# Substitutions in a minibinder against an Enterobacterales acyltransferase

The target was an acyltransferase from Enterobacterales, possibly a single domain of it.

Target sequence: MFIAKSVRVDIADSSKIILNDCYIGPETDLISYSGISIGKGSMVSWRVQFLDEDFHLVSYNDKKPKDGKITIGENCLIGNNVAINKGCIIADGCVVASHSVVNGVFLEKNCLIAGVPARVIKRNISWQH

Starting binder sequence: RRRYTFRADDAEGLRLGDPLVILALPADATEEEIRAMVDAVRRLAPGAADRGRPPLVRVRSPDPDALERFLRALR

Here is the predicted structure of the unmutated complex.
């Protein structure tokens, strides 16, 4: 696995970050209070932000957060300048287009995910290293 | 909650051959909390048939006794 220059990790007590033989591009931030896991073969481009905590609660009907953990599957491609937020799950083989903001759970493998907020825009995709 | 910062600022980046686990142990970490962290690391070990590489573990704690107990339990 490879961690490029200027990658920053901020980790809170009782949290853990798991990087499974993946590539983490330059100037990417991993900010973890609940946990971050990135699967084998995944590539995170430059200036991506993983943030599994909101720091300030914004409530309508106050949901009790059980787990803010971020999970990136195997062989995912995360484009540059993507934000991956609290509780996100991205299944194996997905591609997140550059500059997307990901707030949700994406359990279908091999999808192209894009936008602000990000949505599935193509299915049954592949990408090459 | 106490927060720890790591930076990969040295040269051209950091090449690692194994999975990397970064974790933080609070002061006064209980035996149960330590065991949970150890178990999380051990679940990353490949099964006997797979024979993959064990994770590289980077752990931070303001409590040297908690750190020592974790390292002993991990071995």
């Amino acid at each position: 696995m490879f961690i490029a220059k200027s990658v920053r990790v901020d980790i809170a007590d009782s949290s853990k970050i798991i990087l499974n033989d993946c590539y983490i591009g330059p100037e990417t931030d991993l900010i973890s209070y609940s946990g971050i896991s990135i699967g084998k073969g995944s590539m995170v481009s430059w200036r991506v932000q993983f943030l599994d905590e909101d720091f300030h609660l914004v409530s309508y009907n106050d949901k009790k957060p059980k787990d803010g953990k971020i999970t990136i599957g195997e062989n995912c491609l995360i484009g540059n300048n993507v934000a991956i937020n609290k509780g996100c799950i991205i299944a194996d083989g997905c591609v997140v287009a550059s500059h997307s903001v990901v707030n949700g759970v994406f359990l279908e493998k091999n999808c192209l995910i894009a936008g602000v907020p990000a949505r599935v825009i193509k299915r049954n995709i592949s990408w090459q290293h | 909650r106490r927060r720890y910062t790591f930076r990969a600022d040295d040269a051209e980046g950091l090449r690692l051959g194994d999975p990397l686990v970064i974790l933080a142990l609070p002061a006064d970490a209980t035996e149960e909390e330590i065991r949970a962290m150890v178990d999380a690391v051990r679940r990353l070990a490949p099964g006997a048939a797979d024979r993959g590489r064990p994770p590289l573990v980077r752990v931070r704690s303001p409590d040297p006794d908690a750190l020592e107990r974790f390292l002993r339990a991990l071995r």

All structures and binding effects described here were inferred by computation, and none was measured.

## 1. Arg2Glu

Arg2Glu, in the binder's N-terminal loop, ranked lower than the starting design. Arg2 had shared a backbone hydrogen bond with target Asp13, whereas the mutant could not be placed reliably on the target. Glutamate can make the same backbone bond, so the cost may have come from bringing a negative charge near an aspartate.

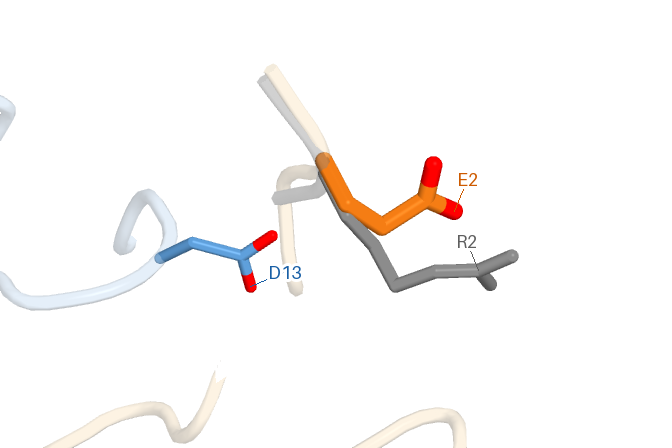
Arg2Glu is shown near target Asp13, with the old side chain gray, the new one orange and the target residue blue. The close-ups each come from a single predicted structure, whose polar contacts are dashed; some don't hold up in repeat predictions, and the text doesn't count them.

## 2. Arg2Tyr + Glu12Val

Predicted affinity was lower with Arg2Tyr + Glu12Val, and the binding mode became uncertain. Binder Glu12, also in a loop, had only grazed target Phe2. Losing arginine's positive charge near target Asp13 would fit both position 2 mutants, although Glu12Val may have contributed here.

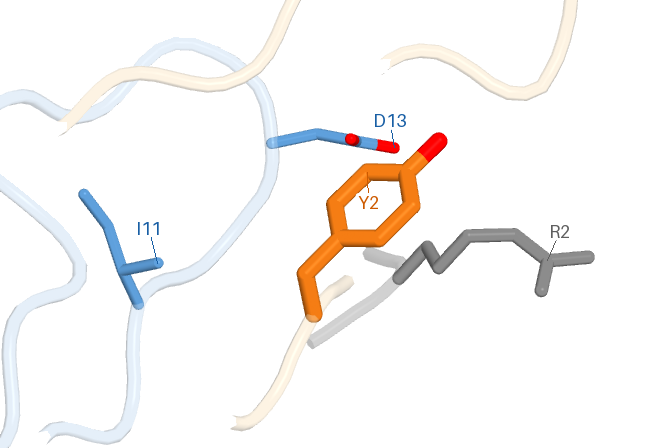
Arg2Tyr is overlaid on the earlier design's pose, with target Ile11 and Asp13.

## 3. Ile22Glu

Ile22Glu, in the binder's second strand, was predicted to be severely damaging. Ile22 had rested against target Val9 and Ile11 while its backbone paired with target Ile17. No dependable complex emerged for the mutant, probably because burying a carboxylate among hydrophobic side chains strips away its water without supplying a polar partner.

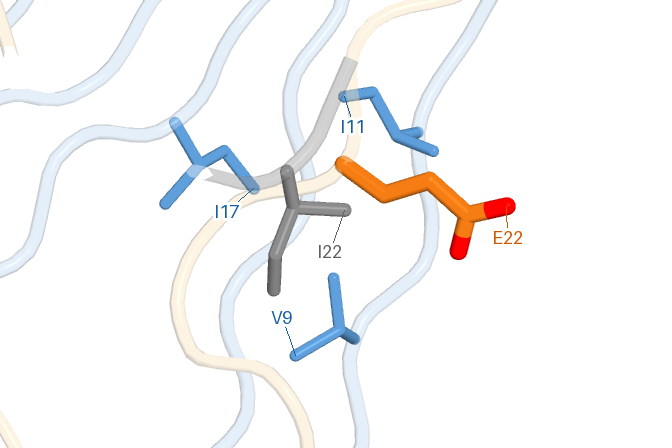
Ile22Glu is superimposed on the earlier pose beside target Val9, Ile11 and Ile17.

## 4. Tyr4Leu

The first-strand substitution Tyr4Leu ranked far lower, leaving the starting design as the running best. Tyr4 had paired with the backbone of target Ile11, lain against target Ile11 and Asp13, and hydrogen-bonded to that aspartate. The mutant's placement was unreliable. Leucine is hydrophobic but has neither ring nor hydroxyl, suggesting that hydrophobicity alone was insufficient here.

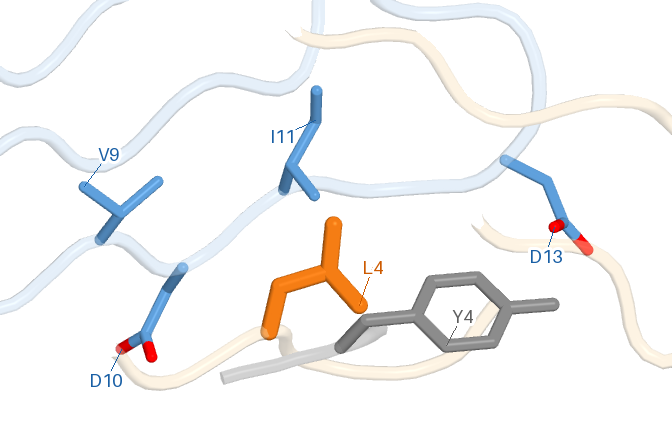
Tyr4Leu is laid over the earlier pose, with target Val9, Asp10, Ile11 and Asp13.

## 5. Thr5Ser + Pro19Met

Thr5Ser + Pro19Met was expected to enhance affinity and became the running best. In the first strand, Ser5 kept threonine's hydrogen bond to target Asp10 but gave up its packing against target Arg8 and Asp10. In the second, Pro19 had scarcely reached target Leu19 and Asn20, whereas Met19 settled against target Ile18.

Binder Gly17 and Asp18 gained backbone bonds to target Met1 and Asp21, respectively, while some contacts lapsed, including binder Ile22 with target Ile11. Replacing proline may have freed the backbone and added hydrophobic contact, but neither substitution was tested alone.

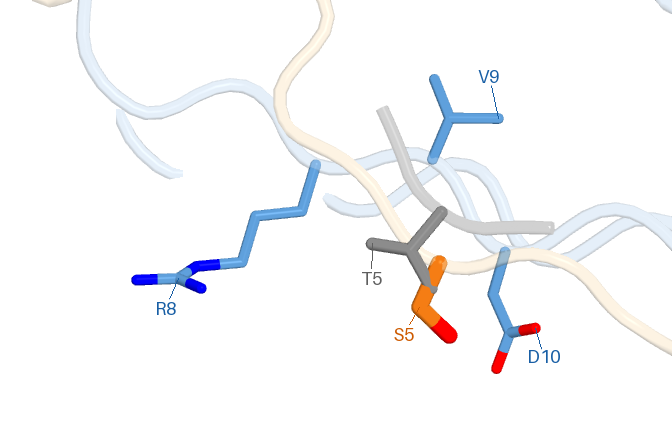
Thr5Ser is shown with target Arg8, Val9 and Asp10.

## 6. Ala40Glu

Ala40Glu, in the binder's first helix, ranked lower than the running best. Like alanine, the glutamate touched target Lys16, but it formed no salt bridge. Binder Met19 lost target Ile18, while binder Ile22 regained target Ile11. An unpaired charge at the interface may have cost more than it returned.

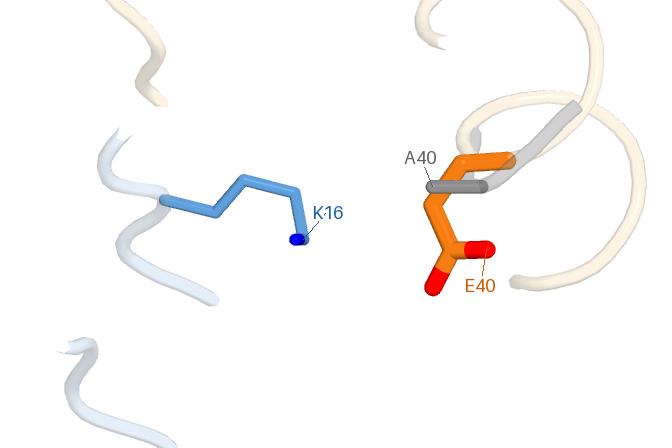
Ala40Glu is shown beside target Lys16.

## 7. Arg2Glu

Arg2Glu, now added to Thr5Ser + Pro19Met, was expected to reduce affinity. Arg2's backbone bonding to target Asp13 disappeared, and Glu2 made no consistent contact. Binder Arg1 also lost its hydrogen bond to that aspartate, and binder Tyr4 its packing against it. These losses, clustered around an acidic residue, again suggested charge repulsion.

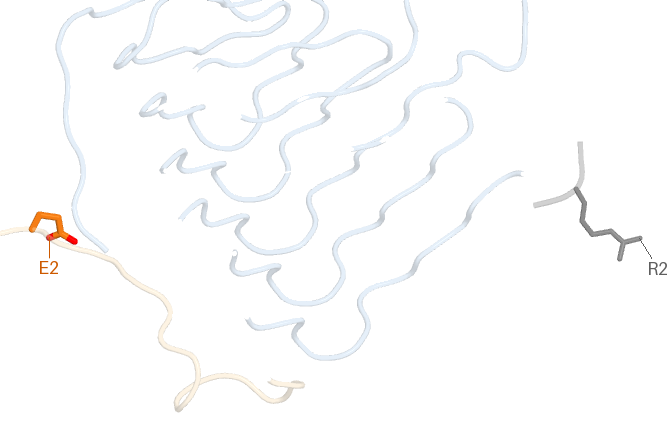
Arg2Glu is shown with the old binder overlaid on the new pose and no target residue near enough to draw.

## 8. Ala8Val + Leu16Pro

The loop substitutions Ala8Val + Leu16Pro were predicted to be advantageous, and both were carried forward. Val8 preserved alanine's contact with target Ile3 and its backbone bond to target Val7. Leu16 had covered target Met1 and Ile3 and bonded to the Met1 backbone, whereas Pro16 only brushed target Met1 and Asp21.

Binder Leu14 now lay against target Met1 and Ile3, giving up its backbone bond to Ile3. Proline restricts backbone shape and may have reorganized the loop so that Leu14 took over this hydrophobic patch, though the gain could not be assigned to either substitution.

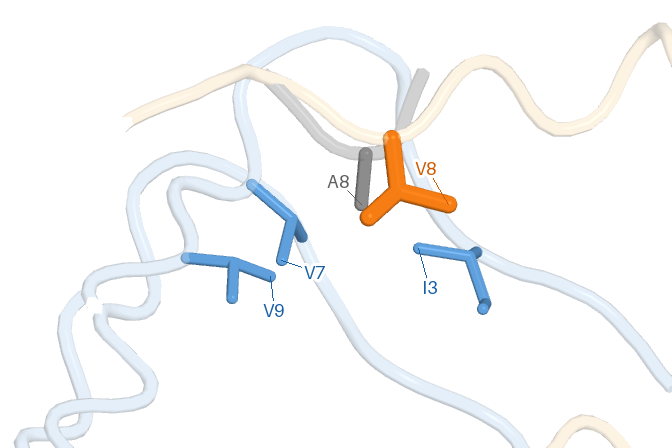
Ala8Val is shown with target Ile3, Val7 and Val9.

## 9. Ala24Leu

With Ala24Leu, in the second strand, predicted affinity was lower. Leucine retained alanine's backbone bond to target Ser14 and added contacts with target Ile11, Ala12 and Asp13. These extra contacts did not explain the decline, although a bulky nonpolar group might have crowded the aspartate.

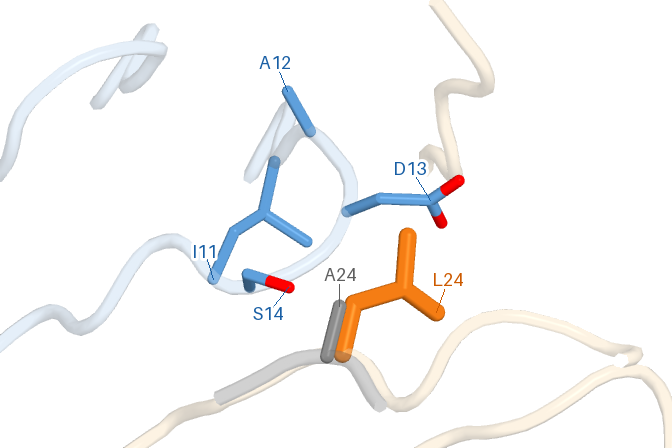
Ala24Leu is shown against target Ile11, Ala12, Asp13 and Ser14.

## 10. Arg3Met + Ile22Tyr

Arg3Met + Ile22Tyr ranked far lower, with no trustworthy placement on the target. First-strand Arg3 had formed a salt bridge with target Asp10, touched target Ala12 and hydrogen-bonded to target Tyr33. Methionine lacks the charged group needed for those polar bonds. Tyrosine, meanwhile, may have been too large for Ile22's site against target Val9. Either substitution, or both, could have been responsible.

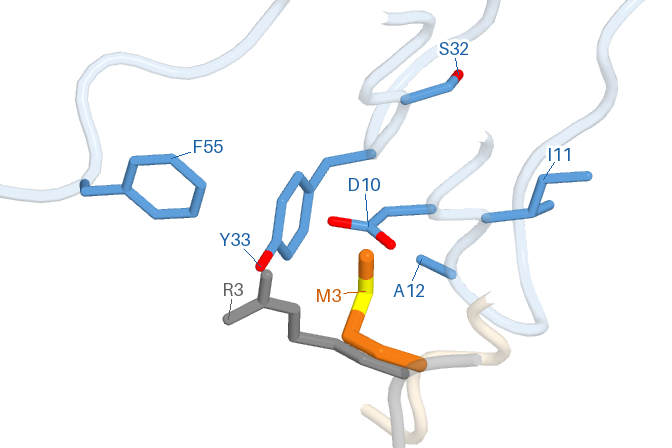
Arg3Met is shown among target residues including Asp10, Ala12 and Tyr33.

## 11. Val8Leu + Leu23Glu

Val8Leu + Leu23Glu was predicted to be damaging. Leu8 extended valine's packing from target Ile3 to target Val7 and Val9. In the second strand, Glu23 formed a salt bridge with target Lys16, which Leu23 had only skimmed.

Elsewhere, binder Ile22, Pro26 and Leu44 lost contact with target Val9, Asp13 and Ile18, respectively. Those losses may have outweighed the attractive local gains.

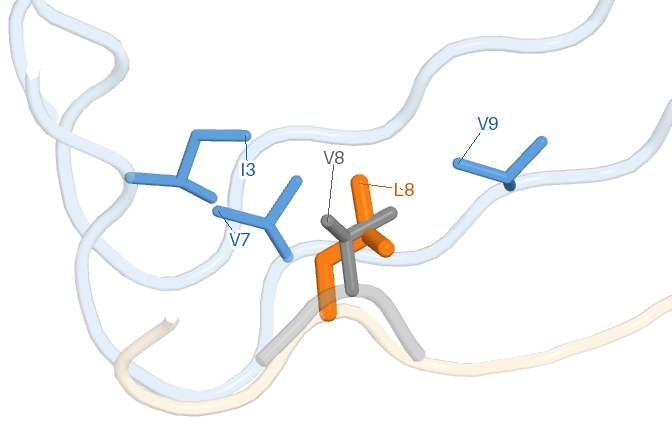
Val8Leu is shown beside target Ile3, Val7 and Val9.

## 12. Leu14Lys

Leu14Lys was expected to reduce affinity sharply. In the running best, this loop leucine covered target Met1 and Ile3; with lysine, the complex could not be modelled with confidence. A charged side chain was probably a poor partner for that hydrophobic patch, especially with binder Leu16 already replaced.

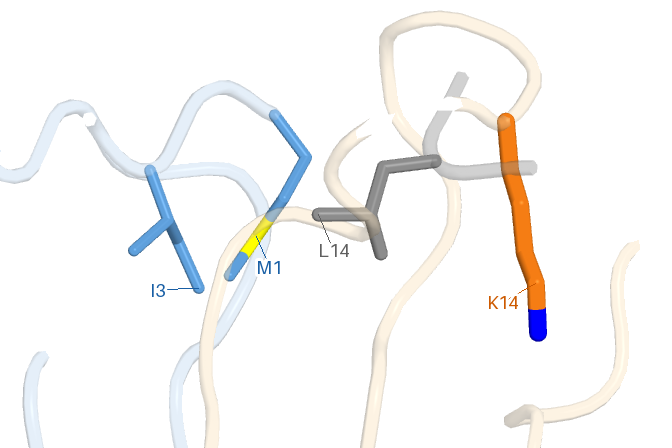
Leu14Lys is overlaid on the earlier pose, with target Met1 and Ile3.

## 13. Ala40Glu

Ala40Glu, retried on a running best that now included Ala8Val + Leu16Pro, ranked higher and was kept. Ala40 had no consistent target contact in this background, whereas Glu40 reached target Lys16 and formed a salt bridge. Binder Ala24 also regained contact with target Asp13.

In mutant 6, the same substitution had made no salt bridge and had ranked lower. Its value therefore seemed to depend on whether the rest of the binder allowed the charges to pair.

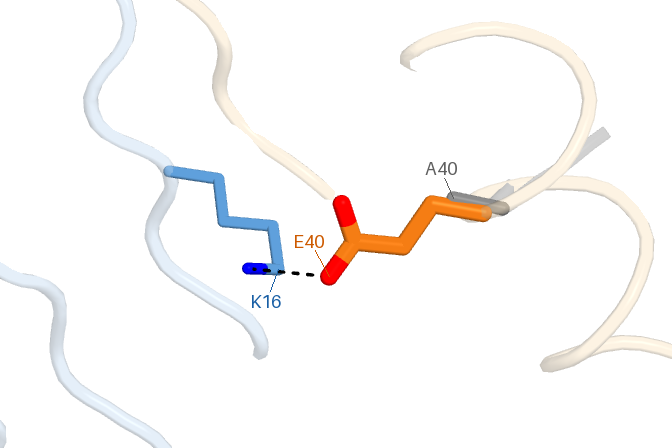
Ala40Glu is shown with target Lys16.

## 14. Phe6Tyr + Asp18Asn

Predicted affinity was lower for Phe6Tyr + Asp18Asn. First-strand Tyr6 kept phenylalanine's packing and backbone bond with target Val9. In the loop, Asn18 kept the backbone bond to target Asp21 but no longer touched target Met1. Binder Tyr4 and Ala24 both lost their contacts with target Asp13, a possible cause of the decline that could not be traced to either substitution.

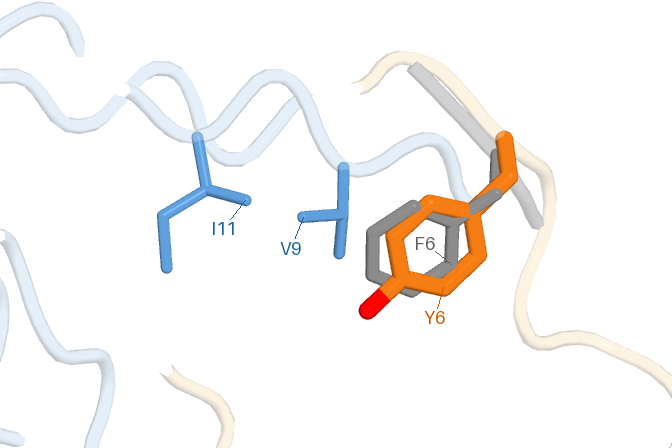
Phe6Tyr is shown next to target Val9 and Ile11.

## 15. Asp9Pro

The loop substitution Asp9Pro was predicted to be advantageous and joined the running best. Asp9 had made only glancing contact with target Lys5, and Pro9 had no stable partner. Binder Phe6 gained contact with target Ile11, while binder Val8 lost its backbone bond to target Val7. The benefit was presumably indirect, perhaps from a stiffer loop that seated the first strand better.

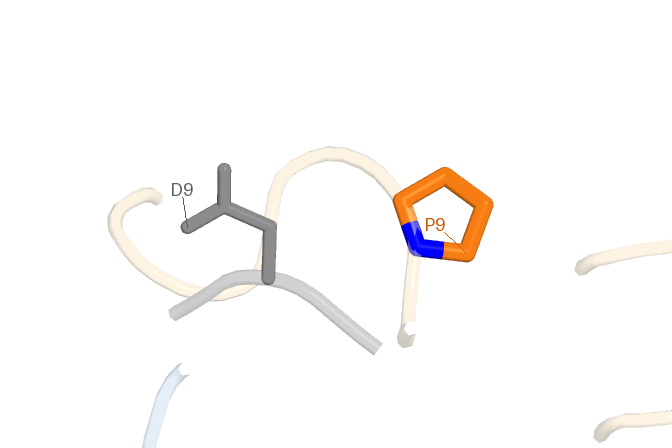
Asp9Pro is shown with the old binder laid over the new pose and no target residue close enough to draw.

## 16. Met37Glu

Met37Glu, in the first helix, was predicted to be tolerated, ranking about level with the running best, and was not kept. Methionine's contact with target Ser14 gave way to a salt bridge with target Lys16. Binder Val21 gained contact with that lysine, and binder Ala24 lost target Ile11. Since binder Glu40 already paired with the lysine, another acidic partner may have added little.

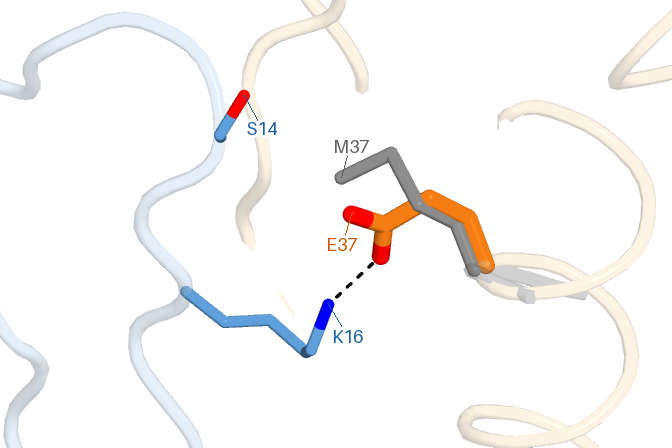
Met37Glu is shown with target Ser14 and Lys16.

## The final design and what the target favored

The overall best was mutant 15, carrying Thr5Ser + Ala8Val + Asp9Pro + Leu16Pro + Pro19Met + Ala40Glu. It ranked far higher than the starting design, and its interface was predicted with confidence.

Final binder sequence: RRRYSFRVPDAEGLRPGDMLVILALPADATEEEIRAMVDEVRRLAPGAADRGRPPLVRVRSPDPDALERFLRALR

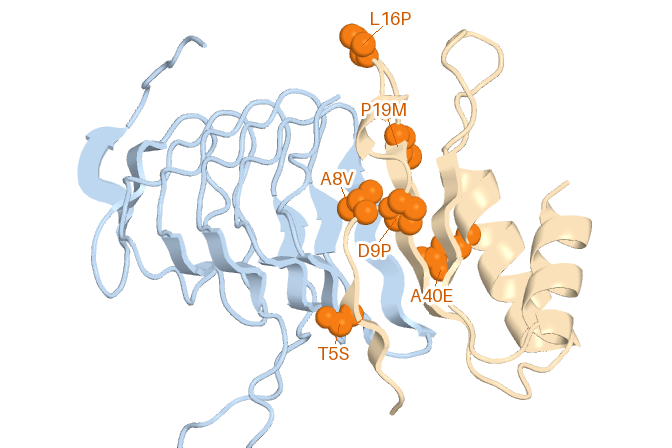
The whole final complex is shown with the target pale blue, the binder pale orange and side chains that differ from the start as orange spheres.

The predictions favored two binder strands paired with the target's backbone, one at target Val9 and Ile11 and the other from target Ser14 to Leu19. Binder Tyr4, Phe6 and Ile22 supplied aromatic or branched hydrophobic cover for target Val9 and Ile11. Hydrophobic binder Val8 and Leu14 met target Ile3, and binder Met19 and Leu44 met target Ile18.

Around this core, the favored designs kept arginines at binder positions 2 and 3, near target Asp13 and Asp10. Glutamate suited binder position 40 when it could pair with target Lys16, and the best design carried loop prolines at positions 9 and 16.

The predictions argued most strongly against charge in place of binder Leu14 or Ile22 and against losing the tyrosine at position 4. They also disfavored an acid at position 2 and a bulky leucine in place of the small Ala24.